Mutating a nanobody against a bacterial carrier domain-containing protein

The target is a bacterial carrier domain-containing protein, or possibly one domain of it: MTKPEVIEVIKKNIVDNLDDIELDEIDASKSMKDYGANSLDIIEVVSCSMRDLDIKIPRSELADIGDIDGLADKFLEHVEE

The binder starts as this nanobody (VHH): ELQLVESGGGLVQAGGSLTVSCAASGRKIFVFATGWSRQAPGKERELVAVILLLGKTEYADTVKGRFTISRDNAKNTLYLQMNSLKPEDTAMYYCAASRGPGRPITYWGQGTQVTVSG

Predicted complex (target, then binder):
């Protein structure tokens, strides 16, 4: 999986879990909070994304990653070939 | 929004082979759990094949060993290769997608008819 593909998975889960946001509105250089996500929304987006990518990441490694690009980088480190 | 359009259905003799296709548009197909369902007249819809985001495949026992699901991410297209076809394979074949593993199917195509004559 490439980083753009991981970003597409995260964007899908953002659109699925947040109200009133379209896929083409999401800029990976911004955070989920910039789109109105609360802590529960973020947990759900991250959880759905890890399930889709078949990865498990310890909570300590998911410390506040300020933007979607940073989250994608973390996921990509854990995705198996 | 994700749209699915099936094609490639037709009439085929028993023992023959046929490939049906599902062209996806609006969204990248690879971010969904996708598959094929079929419905014969007077019967309930049956899920026959699934391909998950990372490419893992699963099949119904009734088609295992005869059908092969595949996905071409560059063409945004899902395929079902059907070999050793039997008259009981006659059905409307639907492309289907869910938002992820374990989630309900929310996207359906309009279907393509496969008819196997014996």
């Amino acid at each position: 999986m490439t980083k753009p593909e991981v970003i597409e998975v995260i964007k899908k889960n953002i659109v699925d879990n947040l109200d009133d946001i379209e896929l083409d509105e999401i800029d990976a250089s911004k955070s989920m909070k910039d789109y109105g996500a609360n802590s529960l929304d973020i947990i759900e987006v991250v959880s759905c994304s890890m399930r889709d990518l078949d990865i498990k990441i310890p909570r300590s490694e998911l410390a506040d990653i300020g933007d979607i690009d940073g989250l994608a980088d973390k996921f990509l480190e854990h995705v198996e070939e | 929004e994700l749209q699915l359009v099936e094609s490639g259905g037709g009439l085929v003799q028993a023992g023959g082979s046929l490939t049906v296709s599902c062209a996806a548009s609006g969204r990248k197909i690879f971010v969904f759990a996708t598959g094929w369902s079929r419905q014969a007249p007077g019967k309930e819809r049956e899920l026959v094949a699934v391909i998950l985001l990372l490419g893992k495949t699963e099949y119904a026992d009734t088609v295992k060993g005869r059908f092969t699901i595949s996905r071409d991410n560059a063409k945004n297209t899902l395929y079902l290769q059907m070999n050793s076809l039997k008259p009981e394979d006659t059905a409307m074949y639907y492309c289907a997608a869910s938002r992820g593993p374990g989630r309900p199917i929310t996207y359906w195509g309009q279907g393509t008819q496969v008819t196997v004559s014996g």

The site on the target is mostly helical. Its helices present acidic Glu5, Glu8, Asp16, Glu44 and Asp52, basic Lys12 and Arg51, and uncharged Val9, Asn13, Val15, Leu23, Cys48, Leu53 and Val79, while loops add Met1, Asp54 and Ile55.

All structures and changes in binding here are computed predictions, not laboratory measurements. Residues are numbered sequentially along each chain, without an antibody scheme. Mutations fall in the nanobody's binding loops, CDR1 to CDR3, and each mutant is made from and compared with the incumbent, the best design so far.

Problem: How does the starting nanobody respond to V31P/L53F/L54V, in CDR1 and CDR2?

Solution: The mutant ranks lower. Proline restricts the CDR1 backbone while CDR2 changes shape but stays hydrophobic. Neither design can be placed reliably on the target, so no contacts explain the result.

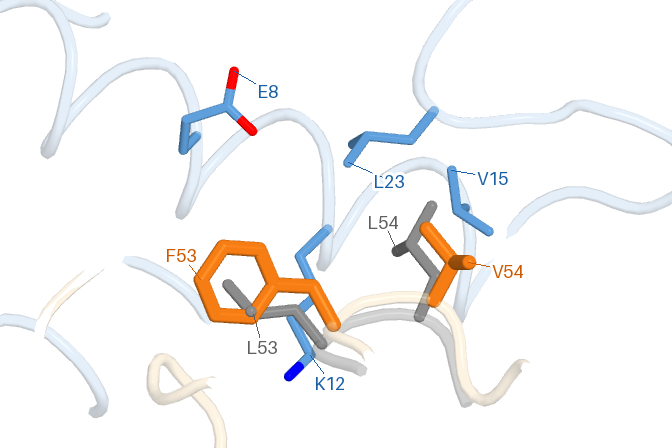
L53F/L54V near target Glu8, Lys12, Val15 and Leu23, with the old binder overlaid on the new pose, old side chains gray, new ones orange and target residues blue. Each close-up shows one of several predicted models, with close polar atoms joined by dashes; only those that persist from model to model count as bonds in the text.

Problem: What comes of R27Q/F30G/V31Y, all in CDR1?

Solution: The combination is computed to be unfavorable. It removes a positive charge and shifts an aromatic ring one position along the loop, and the binder's placement stays uncertain.

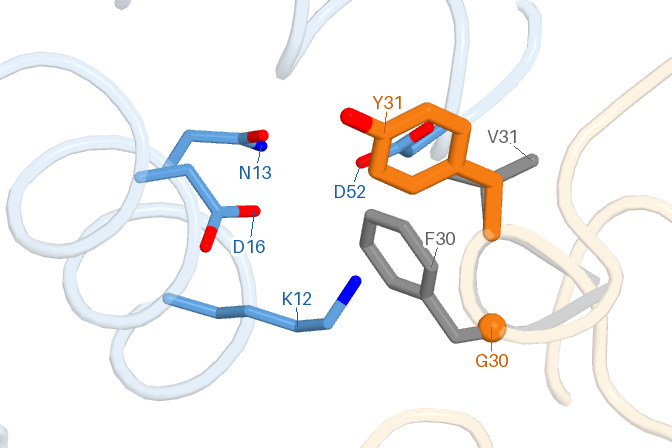
F30G/V31Y, overlaid on the new pose, near target Lys12, Asn13, Asp16 and Asp52.

Problem: How does L53Y, in CDR2, fare alone?

Solution: It ranks lower. Trading leucine for a larger ring with a hydroxyl yields no dependable model of the complex.

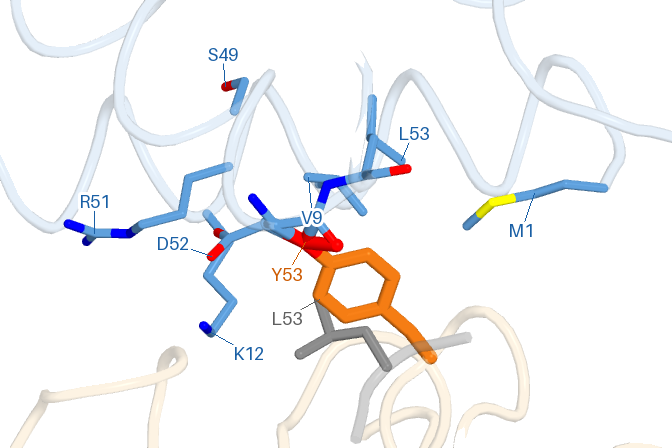
L53Y with target Met1, Val9, Lys12, Asp52 and Leu53.

Problem: What happens with R27W/L53Y, spanning CDR1 and CDR2?

Solution: This pair also ranks lower. Large aromatics often fill out interfaces, but these two leave the binding geometry unresolved.

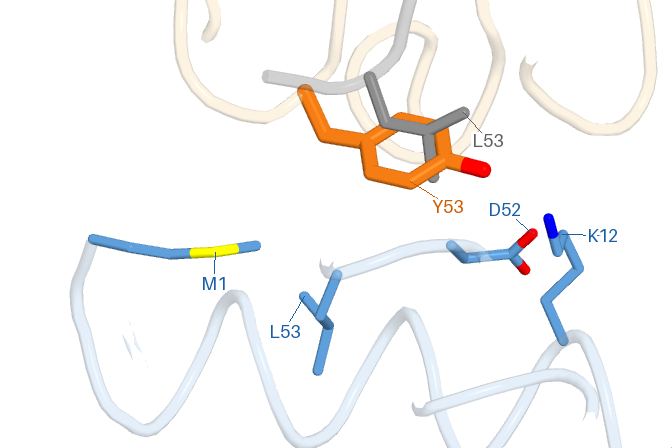
L53Y with target Met1, Lys12, Asp52 and Leu53.

Problem: What is the effect of L54G, in CDR2?

Solution: It is computed to be unfavorable. Glycine removes the side chain and frees the backbone, but without a trustworthy pose the cause is unknown.

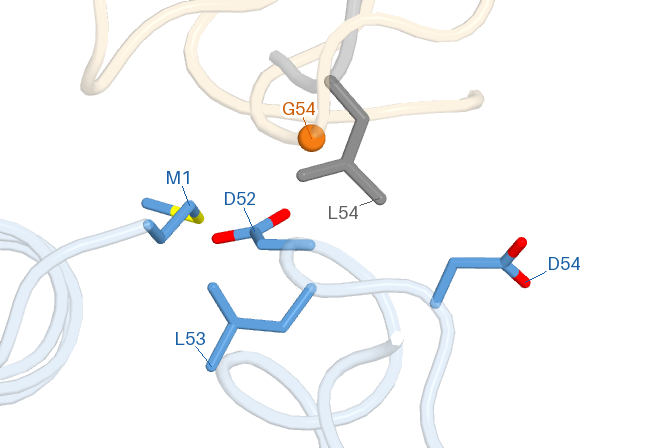
L54G with target Met1, Asp52, Leu53 and Asp54.

Problem: Where does G100F, in CDR3, rank?

Solution: It ranks lower than the incumbent. A bulky ring replaces a flexible glycine, and the nanobody still finds no clear position on the target.

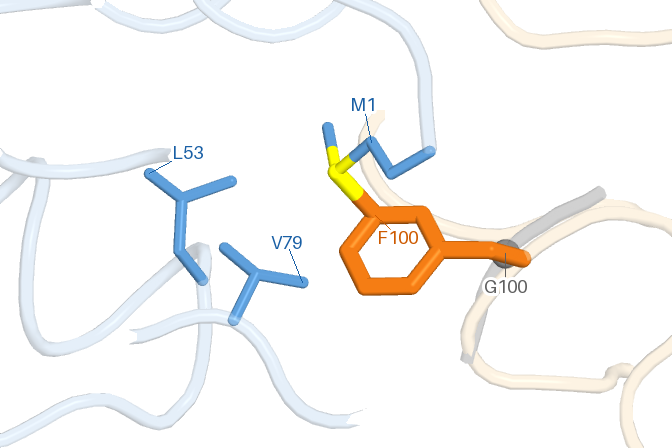
G100F, overlaid on the new pose, near target Met1, Leu53 and Val79.

Problem: How does V31Y/P101W/R103Y, in CDR1 and CDR3, compare?

Solution: The set is computed to be unfavorable. It adds three aromatics while giving up a rigid proline and a charge, with no reliable contacts to interpret.

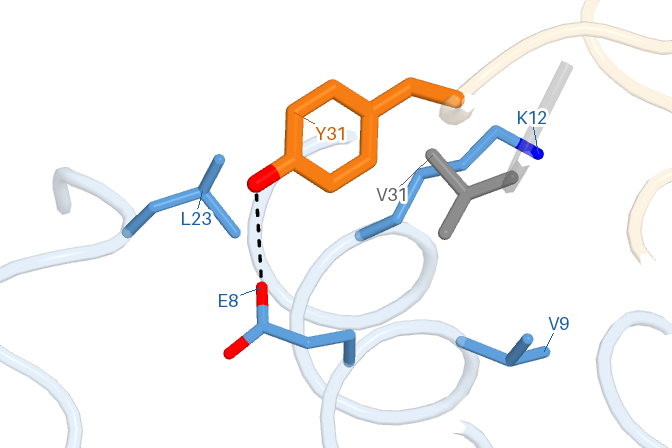
V31Y with target Glu8, Val9, Lys12 and Leu23.

Problem: What does V31H do in CDR1?

Solution: The mutant ranks lower. A polar ring takes the place of a small hydrophobic side chain, and the complex remains too uncertain to say why that matters.

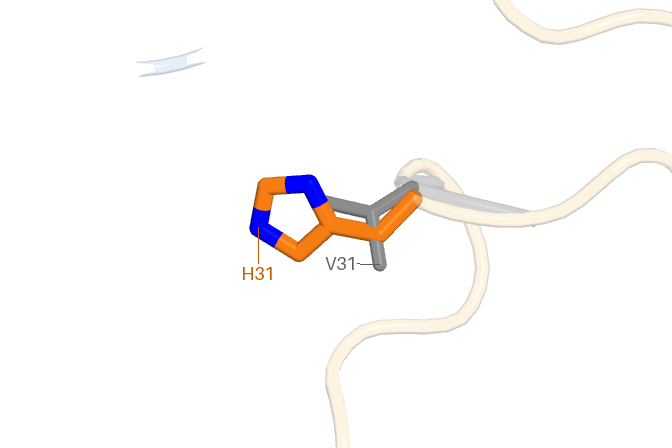
V31H, overlaid on the new pose, with no target residue near enough to draw.

Problem: What follows from V31L/L53R/L54M, in CDR1 and CDR2?

Solution: Together they are computed to be unfavorable. Two hydrophobic swaps and a new positive charge define no interface, and the starting nanobody remains the incumbent.

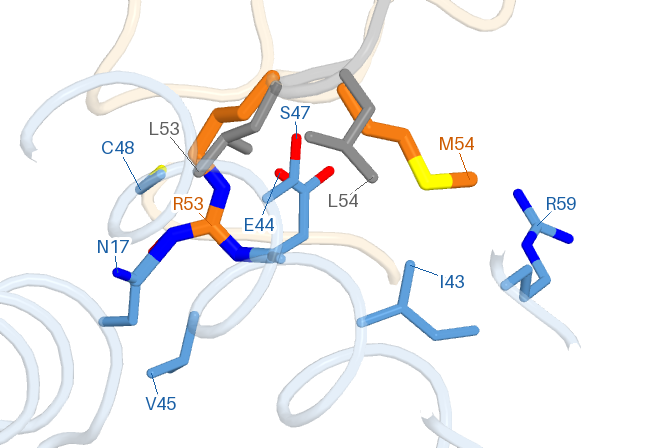
L53R/L54M, overlaid on the new pose, near target Asn17, Glu44, Cys48 and Arg59.

Problem: How does L54R, in CDR2, fare?

Solution: It ranks higher and becomes the incumbent. Where the leucine version has no settled pose, binder Arg54 lies against target Met1, Leu53 and Val79 and hydrogen bonds to the backbone of the latter two. Arginine combines a long stem for packing with a hydrogen-donating tip, which may help locate the binder on this patch.

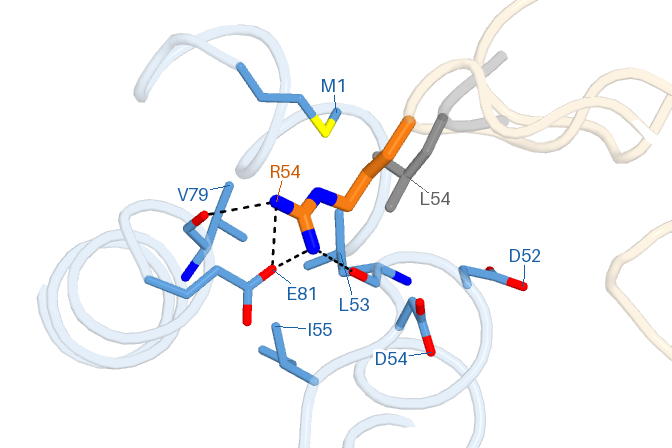
L54R with target Met1, Leu53, Asp54 and Val79.

Problem: What comes of F32Y/L53V, in CDR1 and CDR2?

Solution: The pair is computed to be favorable and is carried forward. Binder Phe32 has no consistent partner, whereas Tyr32 rests against target Lys12, a plausible fit because aromatic rings pair well with lysine. Binder Leu53 touches target Val9 and Asp52, and the smaller Val53 keeps only Asp52. Neither mutation can be credited separately.

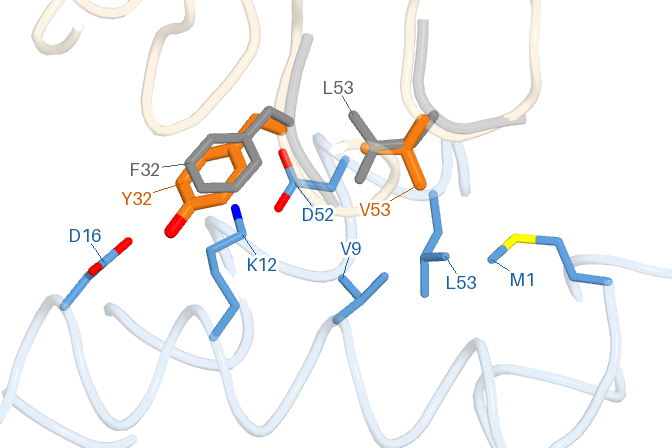
F32Y/L53V with target Val9, Lys12, Asp16 and Asp52.

Problem: Where does A33P/L52T/G100S, with one mutation in each CDR, rank?

Solution: It ranks higher, and all three mutations join the incumbent. Binder Gly100 only grazes target Asp52, but Ser100 hydrogen bonds to it, as suits a hydroxyl beside a carboxylate. Pro33 brushes the same aspartate, which Ala33 does not steadily reach. Binder position 52 makes no lasting contact as either leucine or threonine. The new hydrogen bond may contribute, though this mutant does not isolate it.

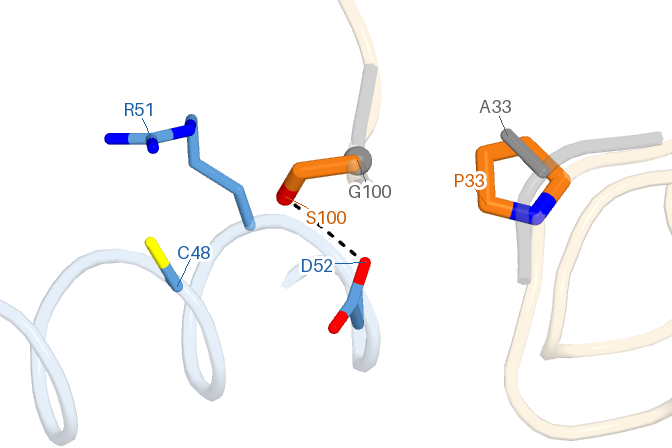
A33P/G100S with target Cys48, Arg51 and Asp52.

Problem: What is the effect of R99K, in CDR3?

Solution: The ranking is essentially unchanged, so Arg99 stays. Both residues are long and positive, and both hydrogen bond to target Lys12 through their own backbone, which needs no particular side chain.

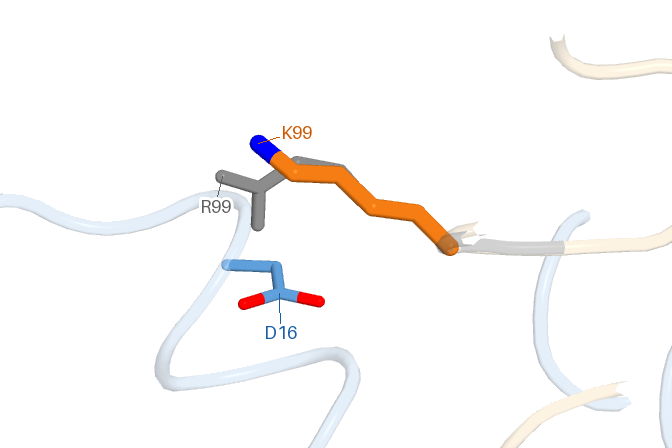
R99K with target Asp16.

Problem: What does P101A do in CDR3?

Solution: It is computed to be favorable and is kept. Binder Pro101 sits against target Arg51 and Asp52. Ala101 still packs with Arg51 and now forms backbone hydrogen bonds to both, while neighboring Ser100 gains contact with target Cys48. Unlike proline, alanine has a backbone NH and no constraining ring, which probably lets the loop fit this helix better.

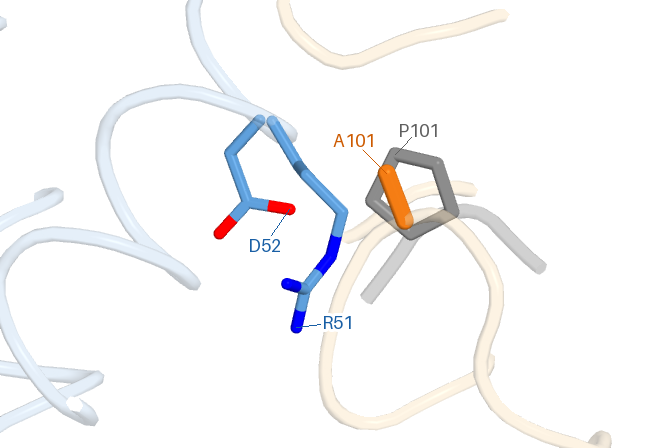
P101A with target Arg51 and Asp52.

Problem: How does P33L, in CDR1, compare?

Solution: The mutant ranks lower and is dropped. Leu33 loses proline's faint contact with target Asp52, although binder Val53 gains packing with target Met1, and Arg54 with target Val79. Extra contacts thus need not mean a better design. Proline may matter more for shaping the loop than for touching the target.

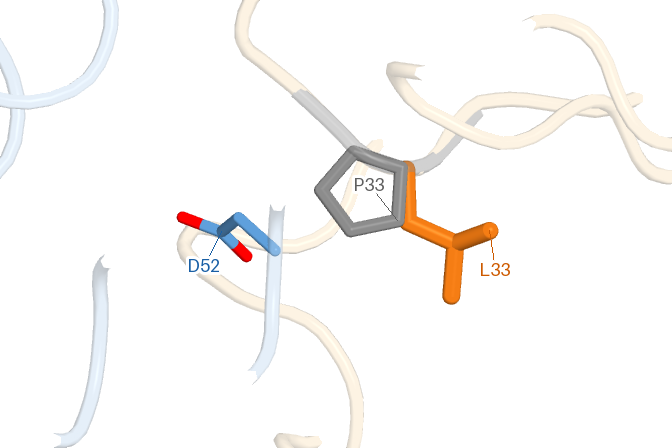
P33L with target Asp52.

Problem: What happens with R99Y, in CDR3?

Solution: It ranks far lower, and arginine is retained. In the current incumbent, Arg99 forms a salt bridge with target Asp16. Tyr99 preserves the backbone hydrogen bond to target Lys12 but merely leans on Asp16. Losing the charge pair is the likely cause, consistent with the earlier tolerance of lysine.

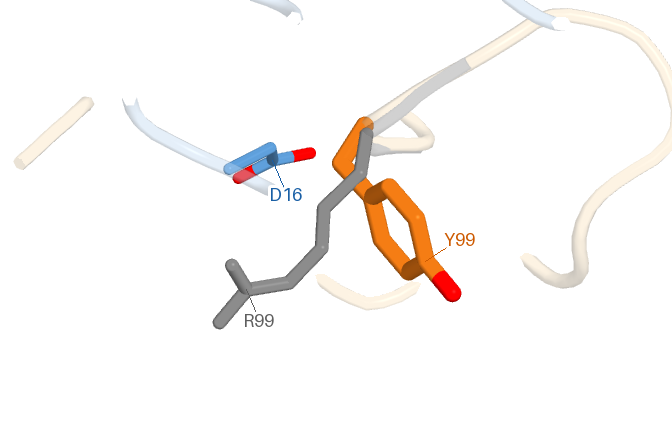
R99Y with target Asp16.

Problem: Where does R54I, in CDR2, rank?

Solution: It comes out about level, leaving Arg54 in place. Ile54 gives up the hydrogen bond to the backbone of target Leu53, keeps the packing with Met1 and Leu53, and adds contact with target Asp54. Packing may offset the lost bond, so charge seems dispensable here at this stage. The contacts do not explain why the similar leucine trails arginine in the starting background.

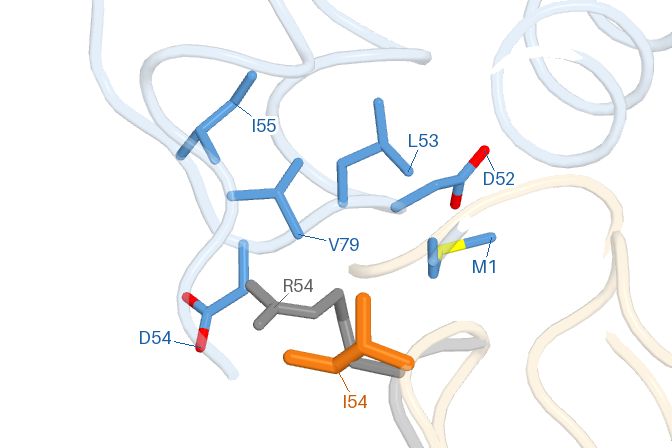
R54I with target Met1, Leu53, Asp54 and Val79.

Problem: What follows from P33A, which restores the original CDR1 residue?

Solution: The reversion is computed to be unfavorable, so Pro33 stays. The light touch on target Asp52 disappears, as does the hydrogen bond from binder Arg54 to the backbone of target Leu53. This isolates a benefit of Pro33 in the incumbent. Since both alanine and leucine rank lower, proline's rigidity probably matters more than its size.

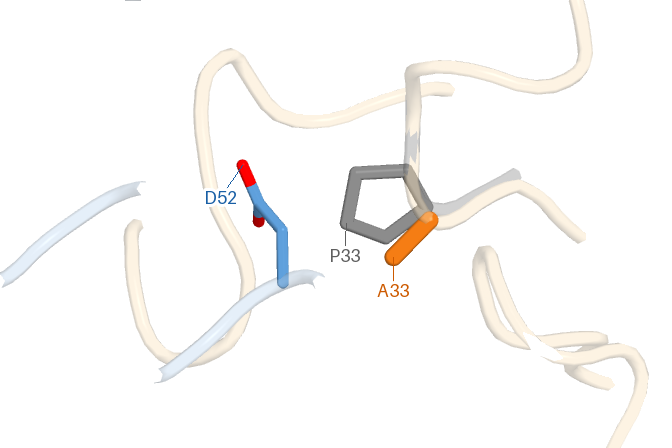
P33A with target Asp52.

The best design carries F32Y/A33P/L52T/L53V/R54 as its new CDR1 and CDR2 residues, the last from L54R, plus G100S/P101A in CDR3. It ranks far higher than the start and has a confidently predicted interface: ELQLVESGGGLVQAGGSLTVSCAASGRKIFVYPTGWSRQAPGKERELVAVITVRGKTEYADTVKGRFTISRDNAKNTLYLQMNSLKPEDTAMYYCAASRSAGRPITYWGQGTQVTVSG

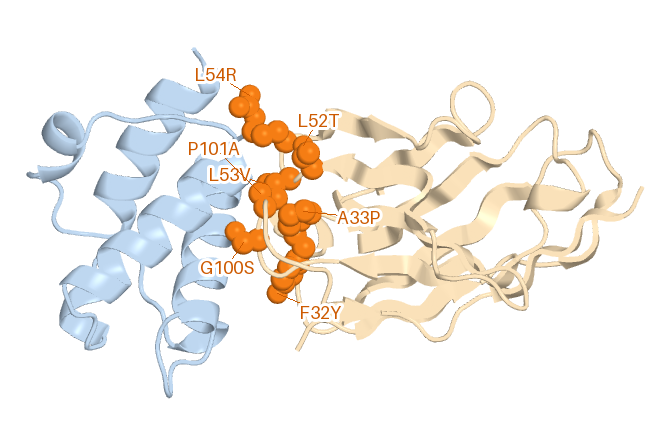
The whole final complex, with the target pale blue, the binder pale orange and side chains that differ from the start as orange spheres.

The predictions favor a binder that engages this target with all three loops. In CDR3, they favor a positive side chain at 99 facing target Asp16, and small residues at 100 and 101: serine hydrogen bonds to target Asp52 and the backbone of Cys48, while alanine offers its backbone to Arg51 and Asp52. In CDR2, position 54 should pack against target Met1 and Leu53, as arginine or, in the developed interface, isoleucine. Binder Val53 meets target Asp52, though neither it nor Thr52 is tested alone.

In CDR1, the favored design has proline at 33, tyrosine at 32 against target Lys12, and the original Val31 against target Glu8, Val9 and Lys12. Binder Arg27, Lys28 and Phe30 extend the packing across target Leu23, Glu8 and Glu5. The predictions argue most strongly against exchanging the charge at 99 for an aromatic ring. They also disfavor replacing Pro33 and, at least in the starting background, glycine at 54 or bulky rings at 31, 53 and 100.